Client: A glutamate on a helix of the target, S-adenosylmethionine decarboxylase, catches my eye: it meets both an aromatic ring and an arginine from my nanobody.

The target sequence is: MTTPPVGLHILSELYDCERVGKIDKQTLSEKVAQLVRENQLTQIGALYHEFEGGGITAVIPLAESHIALHTWPELAYVTLEVYVCNYTRDNSNAARNVHQAIAELFAPGRMQTHELTR

The starting nanobody is: EVKLVESGGGLVQPGGSLRLSCAASGFDIGRSVMGWYRQTPGKQRDLVADILYNLLALYGDSVKGRFTISRDNTKNTVYLQMNSLKPEDTAVYYCARSPLVGGRRVKYWGQGTQVTVSS

A model of the two together, with the target as the first chain:
């Protein structure tokens, strides 16, 4: 390899998330772990923290890089990112599938998505 | 080309049960967000239940524990099992497909089926 490998970093802002207050930390943790496994990515840890008021911050390191999300139930708003490294194989489809499925857990009315090659 | 056809509505006594069906064509329900909504005259359509891929079913607070959404991918059909029906459940029930199109949630509706709960 004559250049550093590049990966895919998907960042999104989820608006009008009607269900964000109905998704508890336990359910979110279980569903994210399931989605990672189904897409042949390897989860190596997780931190889920619930704030007073019900917002959740989650950071889920993967062998391939990470998933992070933050929820604001009072604003019906979520930020989500999925980053994968494409070192020896192309993980881009797995990243897009995982990103889409996690976003739909919150059922956004509108979603702005940015993809970065890095 | 996309069609949603609801059936199974009718008149039922309080405490009774009904099963609504939504037959879908023109797309694969297993790859879509599907839901049931209901509307009384003069009001907006309210979420009753939806099913987010194979991952999560969510319910409106007033029907939780009494209604169950499910699907049969081989028949491309979504169901709503309604138990312990109450007069306040009286409404037109609509099946919906709710994809994100260009980053915005769009809803495609069936024509609706009337449910009336009355003694």
């Amino acid at each position: 390899m004559t250049t550093p490998p590049v990966g895919l970093h998907i960042l999104s802002e989820l608006y009008d998330c009607e269900r964000v207050g109905k998704i508890d930390k336990q359910t979110l943790s279980e569903k994210v772990a399931q989605l990672v496994r189904e897409n042949q990515l390897t989860q190596i840890g997780a931190l889920y923290h619930e704030f007073e008021g019900g917002g959740i911050t989650a950071v889920i390191p993967l062998a391939e890089s990470h998933i992070a999300l933050h929820t604001w139930p009072e604003l019906a708003y979520v930020t989500l990112e999925v980053y994968v490294c494409n070192y020896t194989r192309d993980n881009s489809n797995a990243a897009r599938n995982v990103h889409q499925a996690i976003a739909e857990l919150f059922a956004p009315g509108r979603m702005q998505t940015h993809e970065l090659t890095r | 080309e996309v069609k949603l056809v609801e059936s199974g509505g009718g008149l039922v006594q309080p405490g009774g049960s009904l099963r609504l069906s939504c037959a879908a064509s023109g797309f694969d329900i297993g790859r879509s967000v599907m839901g049931w909504y209901r509307q009384t005259p003069g009001k907006q359509r309210d979420l009753v239940a939806d099913i987010l891929y194979n991952l999560l079913a969510l319910y409106g607070d007033s029907v939780k524990g009494r209604f169950t959404i499910s699907r049969d991918n081989t028949k491309n059909t979504v169901y709503l099992q309604m138990n312990s029906l109450k007069p306040e459940d009286t409404a037109v029930y609509y099946c919906a497909r709710s994809p994100l199109v260009g980053g915005r949630r769009v809803k495609y509706w069936g024509q609706g089926t009337q449910v009336t709960v009355s003694s």

Consultant: That is target Glu104, which lies against binder Tyr53 in CDR2 and forms a salt bridge with binder Arg105 in CDR3. Numbering is sequential along each chain, with no antibody scheme. Nothing here comes from an assay; structures and binding effects are all model predictions. Each round is compared with the parent, the best design so far.

Client: What does the substitution Gly103Trp do?

Consultant: Binder Gly103 makes a backbone-to-backbone hydrogen bond with Met111, on a target strand. The variant underperforms badly in silico. No reliable pose emerges, perhaps because an indole cannot fit where the backbones meet. Glycine stays.

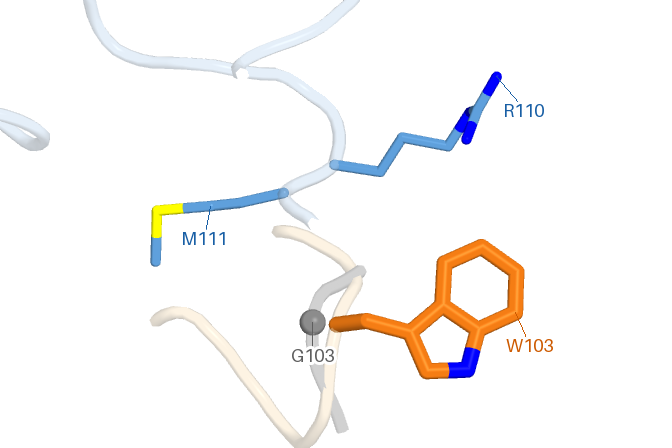
Gly103Trp beside target Arg110 and Met111, with the old residue in gray, the new side chain in orange and target residues in blue. The close-ups each come from a single predicted structure, whose polar contacts are dashed; the text goes by what most predictions agree on, which may be fewer bonds.

Client: And Leu52Val, in CDR2?

Consultant: Leu52 rests against target Leu105. Valine is far superior by the score and joins the parent. It touches target Glu104, while binder Leu55 gains contact with target Gln34. The shorter side chain may let the loop settle more comfortably against the helices.

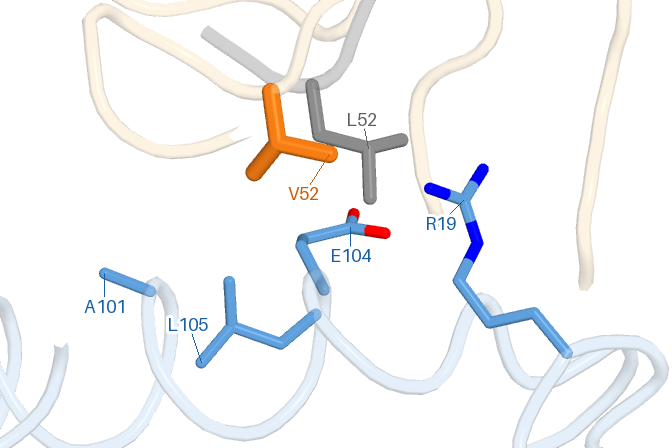
Leu52Val with target Arg19, Ala101, Glu104 and Leu105.

Client: What about Val33Leu, Leu100Phe and Gly103Ala together?

Consultant: Val33, in CDR1, touches target Glu104; in CDR3, Leu100 leans on target Met111 and Gly103 bonds to its backbone. The combination is computed to be unfavorable and is dropped. Leu33 only grazes target Glu104 and Ala107, though Phe100 reaches target Pro108, Arg110 and Met111. Ala103 keeps the backbone bond, and binder Asp61 gains a salt bridge to target Lys22. Added bulk may disturb the fit, but no single substitution can be blamed.

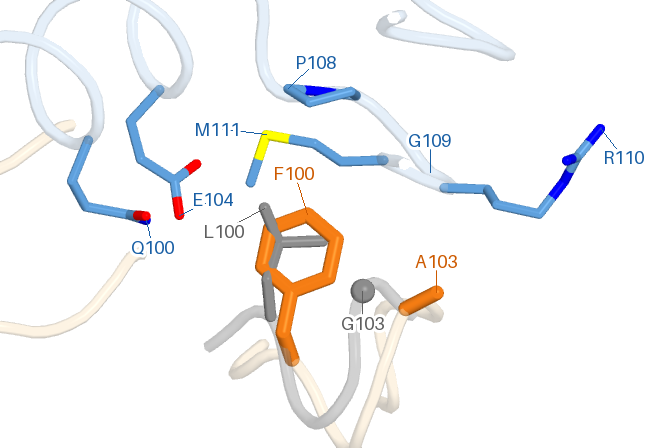
Leu100Phe and Gly103Ala with target Gln100, Glu104 and Pro108 through Met111.

Client: How do Tyr53Ile, Leu100Arg and Gly103Gln fare?

Consultant: In this parent, Tyr53 sits on target Ala101, and the other two engage target Met111. The set is predicted to be severely damaging, so the parent stands. There is no dependable pose to inspect. Both loops may be unsettled, but their contributions cannot be separated.

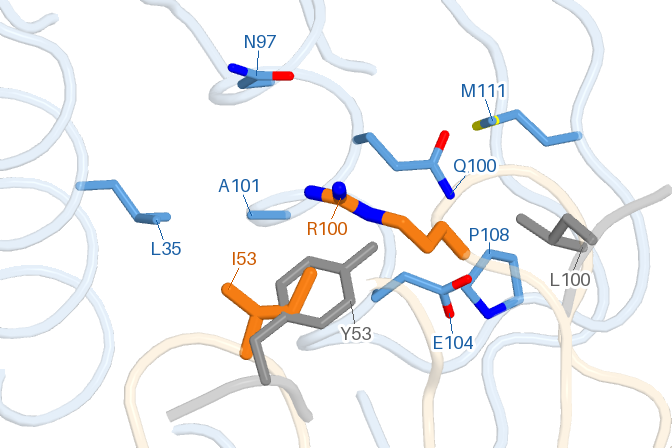
Leu100Arg and Tyr53Ile, laid onto the earlier design's pose, near target residues including Ala101, Glu104 and Met111.

Client: And Leu56Glu, Leu58Phe and Pro99Ala?

Consultant: In CDR2, Leu56 touches target Leu105 and Leu58 touches target Arg19; Pro99, in CDR3, has no steady partner. This variant outperforms the parent in silico, and all three carry forward. Glu56 forms a salt bridge with target Lys31, Phe58 spans target Arg19 and Ile23, and Ala99 brushes target Glu104. Nearby, binder Tyr53 gains target Glu104, binder Asn54 makes a backbone hydrogen bond to target Gln34, and binder Leu55 trades target Gln34 for Ala101. Broader packing could explain the gain, but the credit belongs to the set.

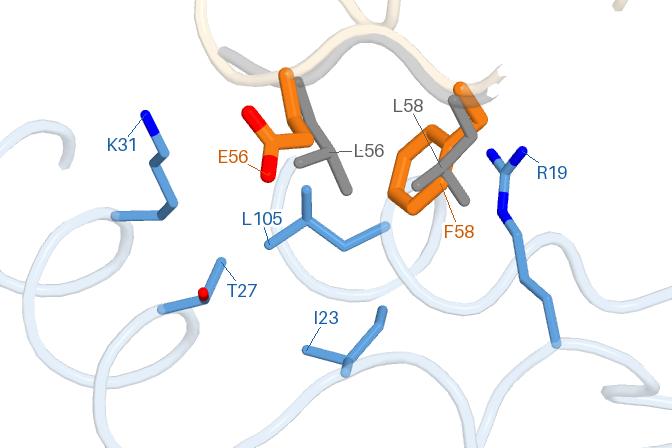
Leu56Glu and Leu58Phe with target Arg19, Ile23, Thr27, Lys31 and Leu105.

Client: What happens with Val52Trp, Arg104Lys and Arg105Gln?

Consultant: Val52 now touches target Glu104 and Leu105. Binder Arg104 lies against target Arg110 despite their like charges. Binder Arg105 pairs with target Glu104 and hydrogen-bonds to the backbone of target Pro108 and Gly109. The variant is far inferior by the score and is discarded. It has no credible pose. Crowding at 52 or a lost salt bridge at 105 could be responsible, though neither is isolated.

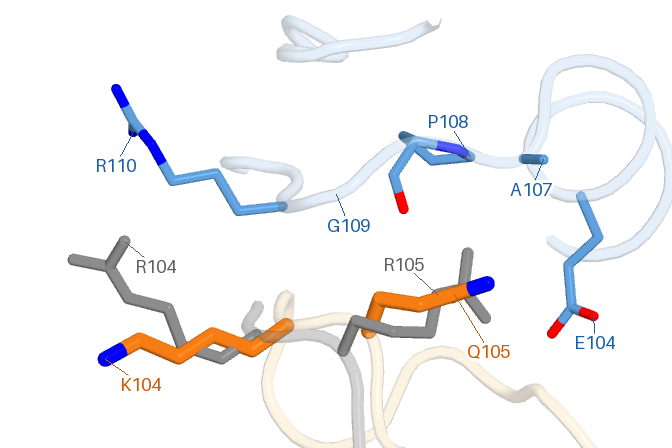
Arg105Gln and Arg104Lys with target Glu104 and Ala107 through Arg110.

Client: What about Tyr53Ser alone?

Consultant: Tyr53 here covers target Ala101 and Glu104 and hydrogen-bonds to target Gln100. Serine is computed to be highly unfavorable and is not kept. It holds no steady contact; binder Val52 also loses target Glu104, and binder Leu55 loses target Leu35 and its bond to target Lys31. The ring seems to help seat its neighbors.

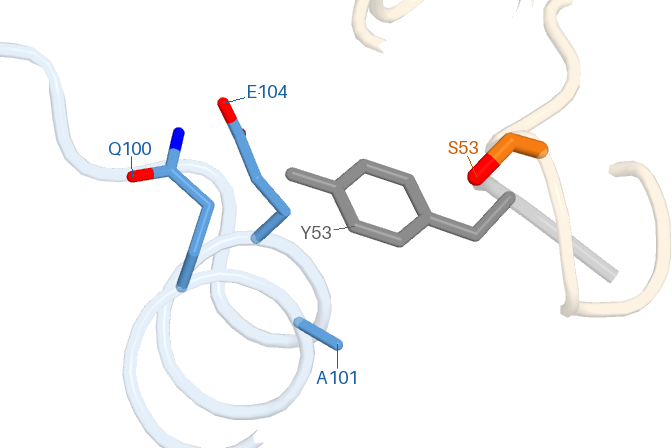
Tyr53Ser with target Gln100, Ala101 and Glu104.

Client: And Leu100Asp?

Consultant: Binder Leu100 makes a nonpolar contact with target Met111. Aspartate underperforms by a wide margin in silico, so leucine remains. No trustworthy pose results, plausibly because putting a carboxylate against methionine costs it water without offering a charged partner.

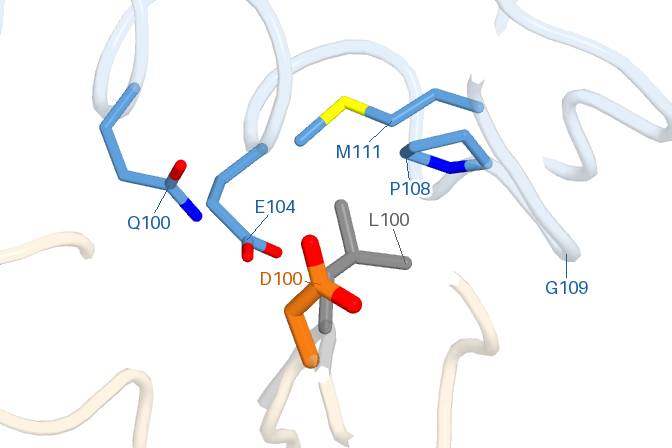
Leu100Asp with target Gln100, Glu104, Pro108, Gly109 and Met111.

Client: How does Tyr53Pro compare?

Consultant: It replaces the side chain that meets target Gln100, Ala101 and Glu104. Proline is predicted to be very damaging and is rejected. It merely skims target Leu105. Binder Val33 and Val52 lose target Glu104, and the backbone bond of binder Asn54 moves from target Gln34 to Lys31. Losing the aromatic surface while constraining the backbone probably shifts the loop.

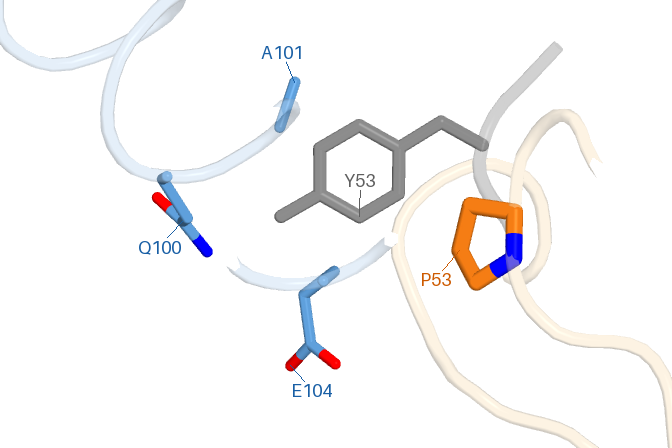
Tyr53Pro with target Gln100, Ala101 and Glu104.

Client: And Tyr53Phe?

Consultant: This removes the hydroxyl from the tyrosine that bonds to target Gln100. It is predicted to be tolerated, about level with the parent, which keeps tyrosine. Phenylalanine lies against target Gln100, Ala101 and Glu104, suggesting that the ring matters more than the hydrogen bond.

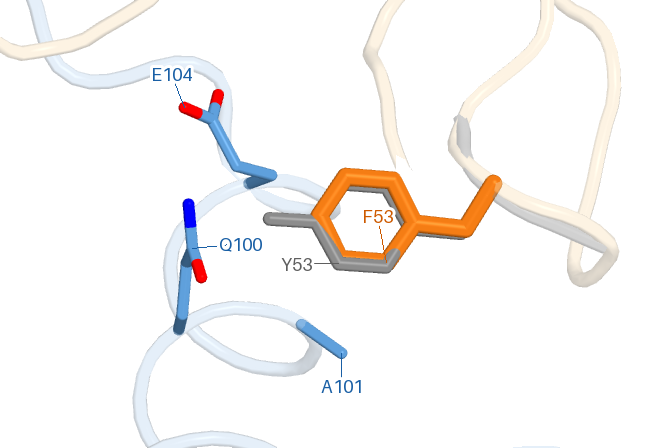
Tyr53Phe with target Gln100, Ala101 and Glu104.

Client: What does Arg31Lys do in CDR1?

Consultant: Binder Arg31 hydrogen-bonds to target Asn97. The substitution is computed to be neutral, and arginine stays. Lysine finds no lasting partner, so that bond probably contributes little.

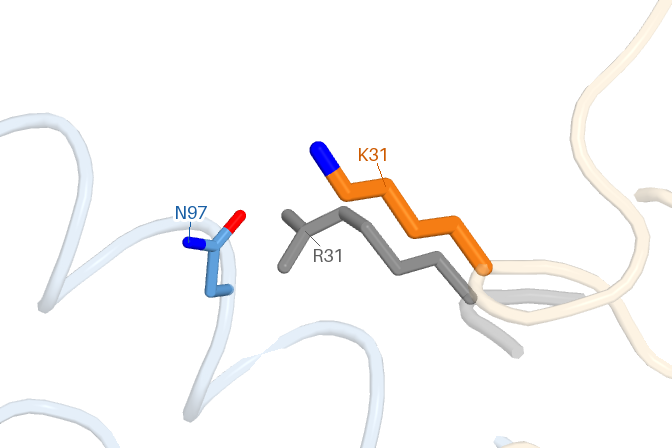
Arg31Lys with target Asn97.

Client: And Leu100Thr?

Consultant: This again replaces the leucine on target Met111. By the score, threonine is greatly inferior, and the parent holds. It only brushes target Gln100, Glu104 and Met111. Binder Phe58 and Arg105 gain some packing, but the latter loses its bond to target Pro108, and binder Leu55 loses target Ala101 and its bond to target Lys31. Threonine is probably too short and polar to anchor CDR3.

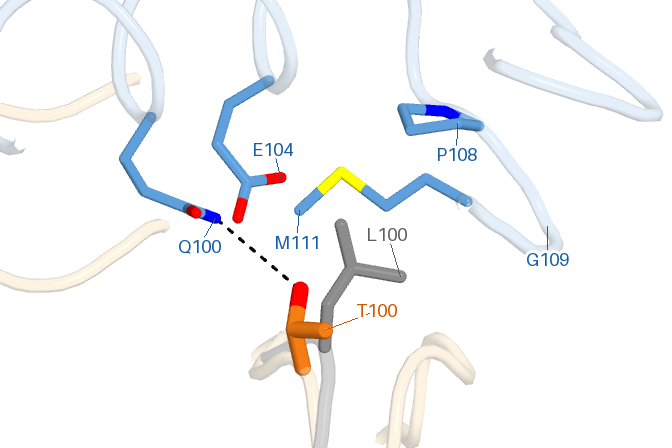
Leu100Thr with target Gln100, Glu104, Pro108, Gly109 and Met111.

Client: What about Tyr53His?

Consultant: The parent's tyrosine reaches target Gln100, Ala101 and Glu104. Histidine heavily underperforms in silico and is set aside. Of those contacts, only Ala101 survives. Aromaticity alone seems insufficient when the ring is smaller and more polar.

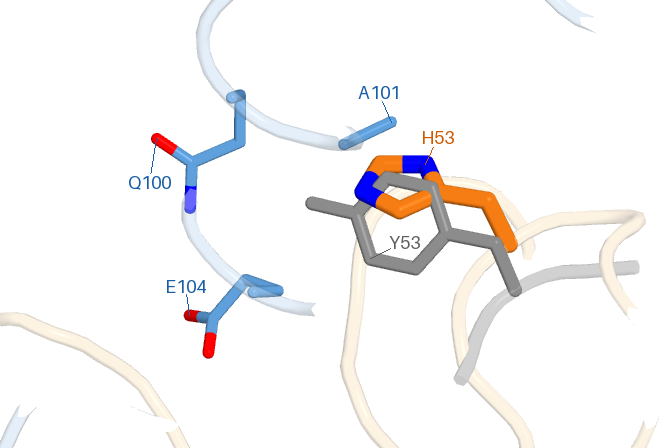
Tyr53His with target Gln100, Ala101 and Glu104.

Client: And Gly103Val?

Consultant: Gly103 pairs with the backbone of target Met111. Valine is computed to be strongly unfavorable, leaving the parent unchanged. As with tryptophan, no convincing pose appears. Alanine kept the bond in its mixed round, so there may be room for a methyl group but little more.

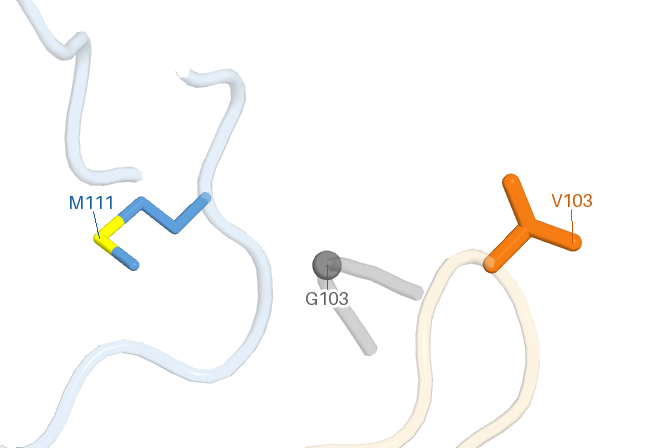
Gly103Val, laid onto the earlier design's pose, beside target Met111.

Client: How does Val33Pro fare?

Consultant: Val33 rests on target Glu104. Proline is predicted to be highly damaging, so valine stays. That contact persists, but binder Val52 loses its own with the same glutamate. Binder Asn54 switches from target Gln34 to Lys31, and binder Leu55 loses its bond to that lysine. The harm may be indirect, with proline displacing neighboring CDR2.

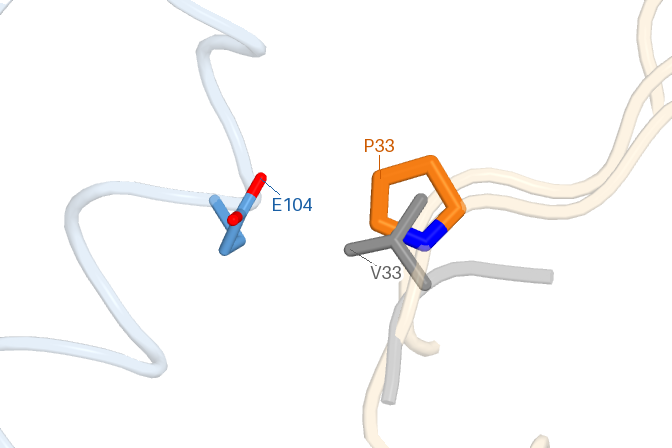
Val33Pro with target Glu104.

Client: What about Glu56Ala?

Consultant: Glu56 lies against target Lys31 and forms a salt bridge with it. Alanine is predicted to be advantageous and enters the parent. It only grazes target Lys31 and Leu105, and binder Phe58 loses target Ile23, so the contacts do not explain the gain. Possibly the salt bridge never repays the cost of ordering and partly dehydrating the glutamate.

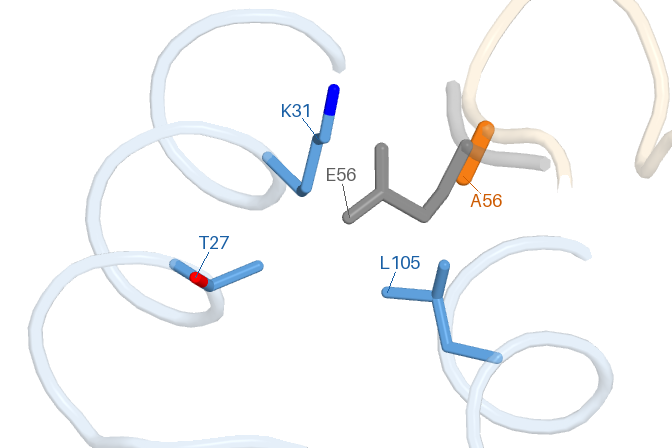
Glu56Ala with target Thr27, Lys31 and Leu105.

Client: And Asn54Arg?

Consultant: In this parent, Asn54 hydrogen-bonds to target Glu38. Arginine is about equal by the score and is not adopted. It makes a backbone hydrogen bond to target Gln34 instead, so one polar contact may simply replace another.

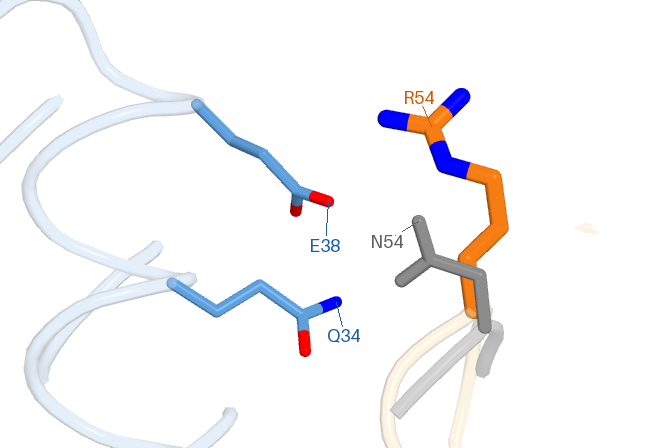
Asn54Arg with target Gln34 and Glu38.

Client: What does Tyr53Phe do on this parent?

Consultant: Tyr53 now rests on target Ala101 and Glu104 without a hydrogen bond. The variant roughly matches the parent in silico, and tyrosine remains. Phenylalanine keeps both contacts and adds target Gln100, while binder Arg31 regains its bond to target Asn97. Again, the hydroxyl looks dispensable.

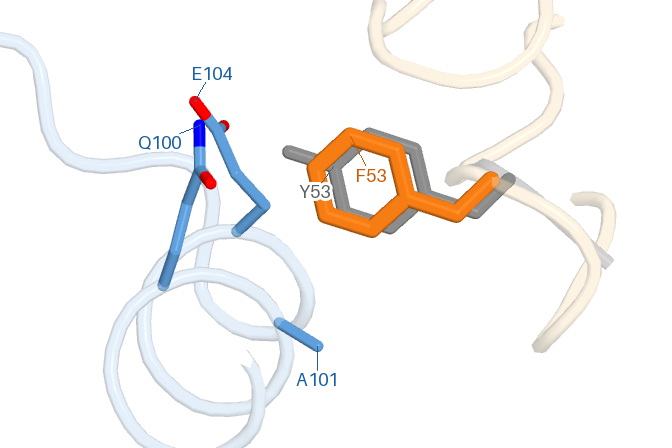
Tyr53Phe beside target Gln100, Ala101 and Glu104.

Client: Which design ranks highest overall?

Consultant: The one carrying Leu52Val, Leu56Ala, Leu58Phe and Pro99Ala relative to the start. It far outperforms the start in silico, and its interface is predicted with confidence.

Its sequence is: EVKLVESGGGLVQPGGSLRLSCAASGFDIGRSVMGWYRQTPGKQRDLVADIVYNLAAFYGDSVKGRFTISRDNTKNTVYLQMNSLKPEDTAVYYCARSALVGGRRVKYWGQGTQVTVSS

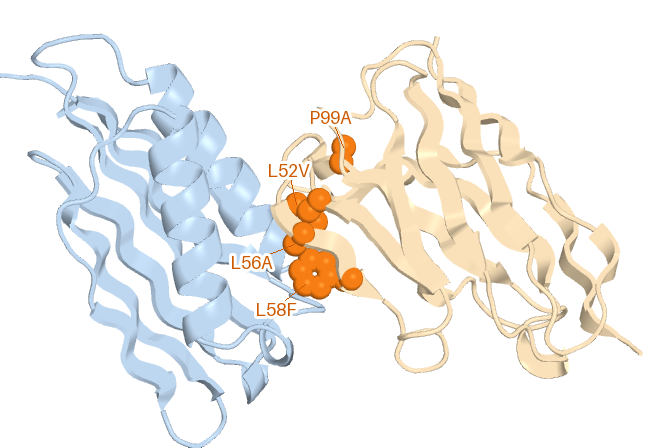
The whole final complex, with the target pale blue, the binder pale orange and side chains that differ from the start as orange spheres.

Client: So what does this target want from a binder?

Consultant: Against the target's helices, the predictions favor a compact valine at binder position 52 and a tyrosine or phenylalanine at 53. These join binder Val33 around target Glu104. Binder Leu55 nestles among target Leu35, Ala101 and Leu105, and binder Asp50 pairs with target Arg19, though neither is varied. At binder position 56, alanine is preferred to a salt-bridging glutamate. Binder Phe58 covers target Arg19 and Leu105, but its benefit, like that of binder Ala99, is never isolated.

Along the target's strand, the predictions favor binder Leu100 for nonpolar contact with target Met111 and binder Gly103 for backbone pairing. Binder Arg105 links that strand to target Glu104 and looks worth keeping, although it changes only in a mixed round. Binder positions 31 and 54 show some latitude. The things to avoid, by these predictions, are bulk at 103, short polar or acidic side chains at 100, serine, histidine or proline at 53, and proline at 33.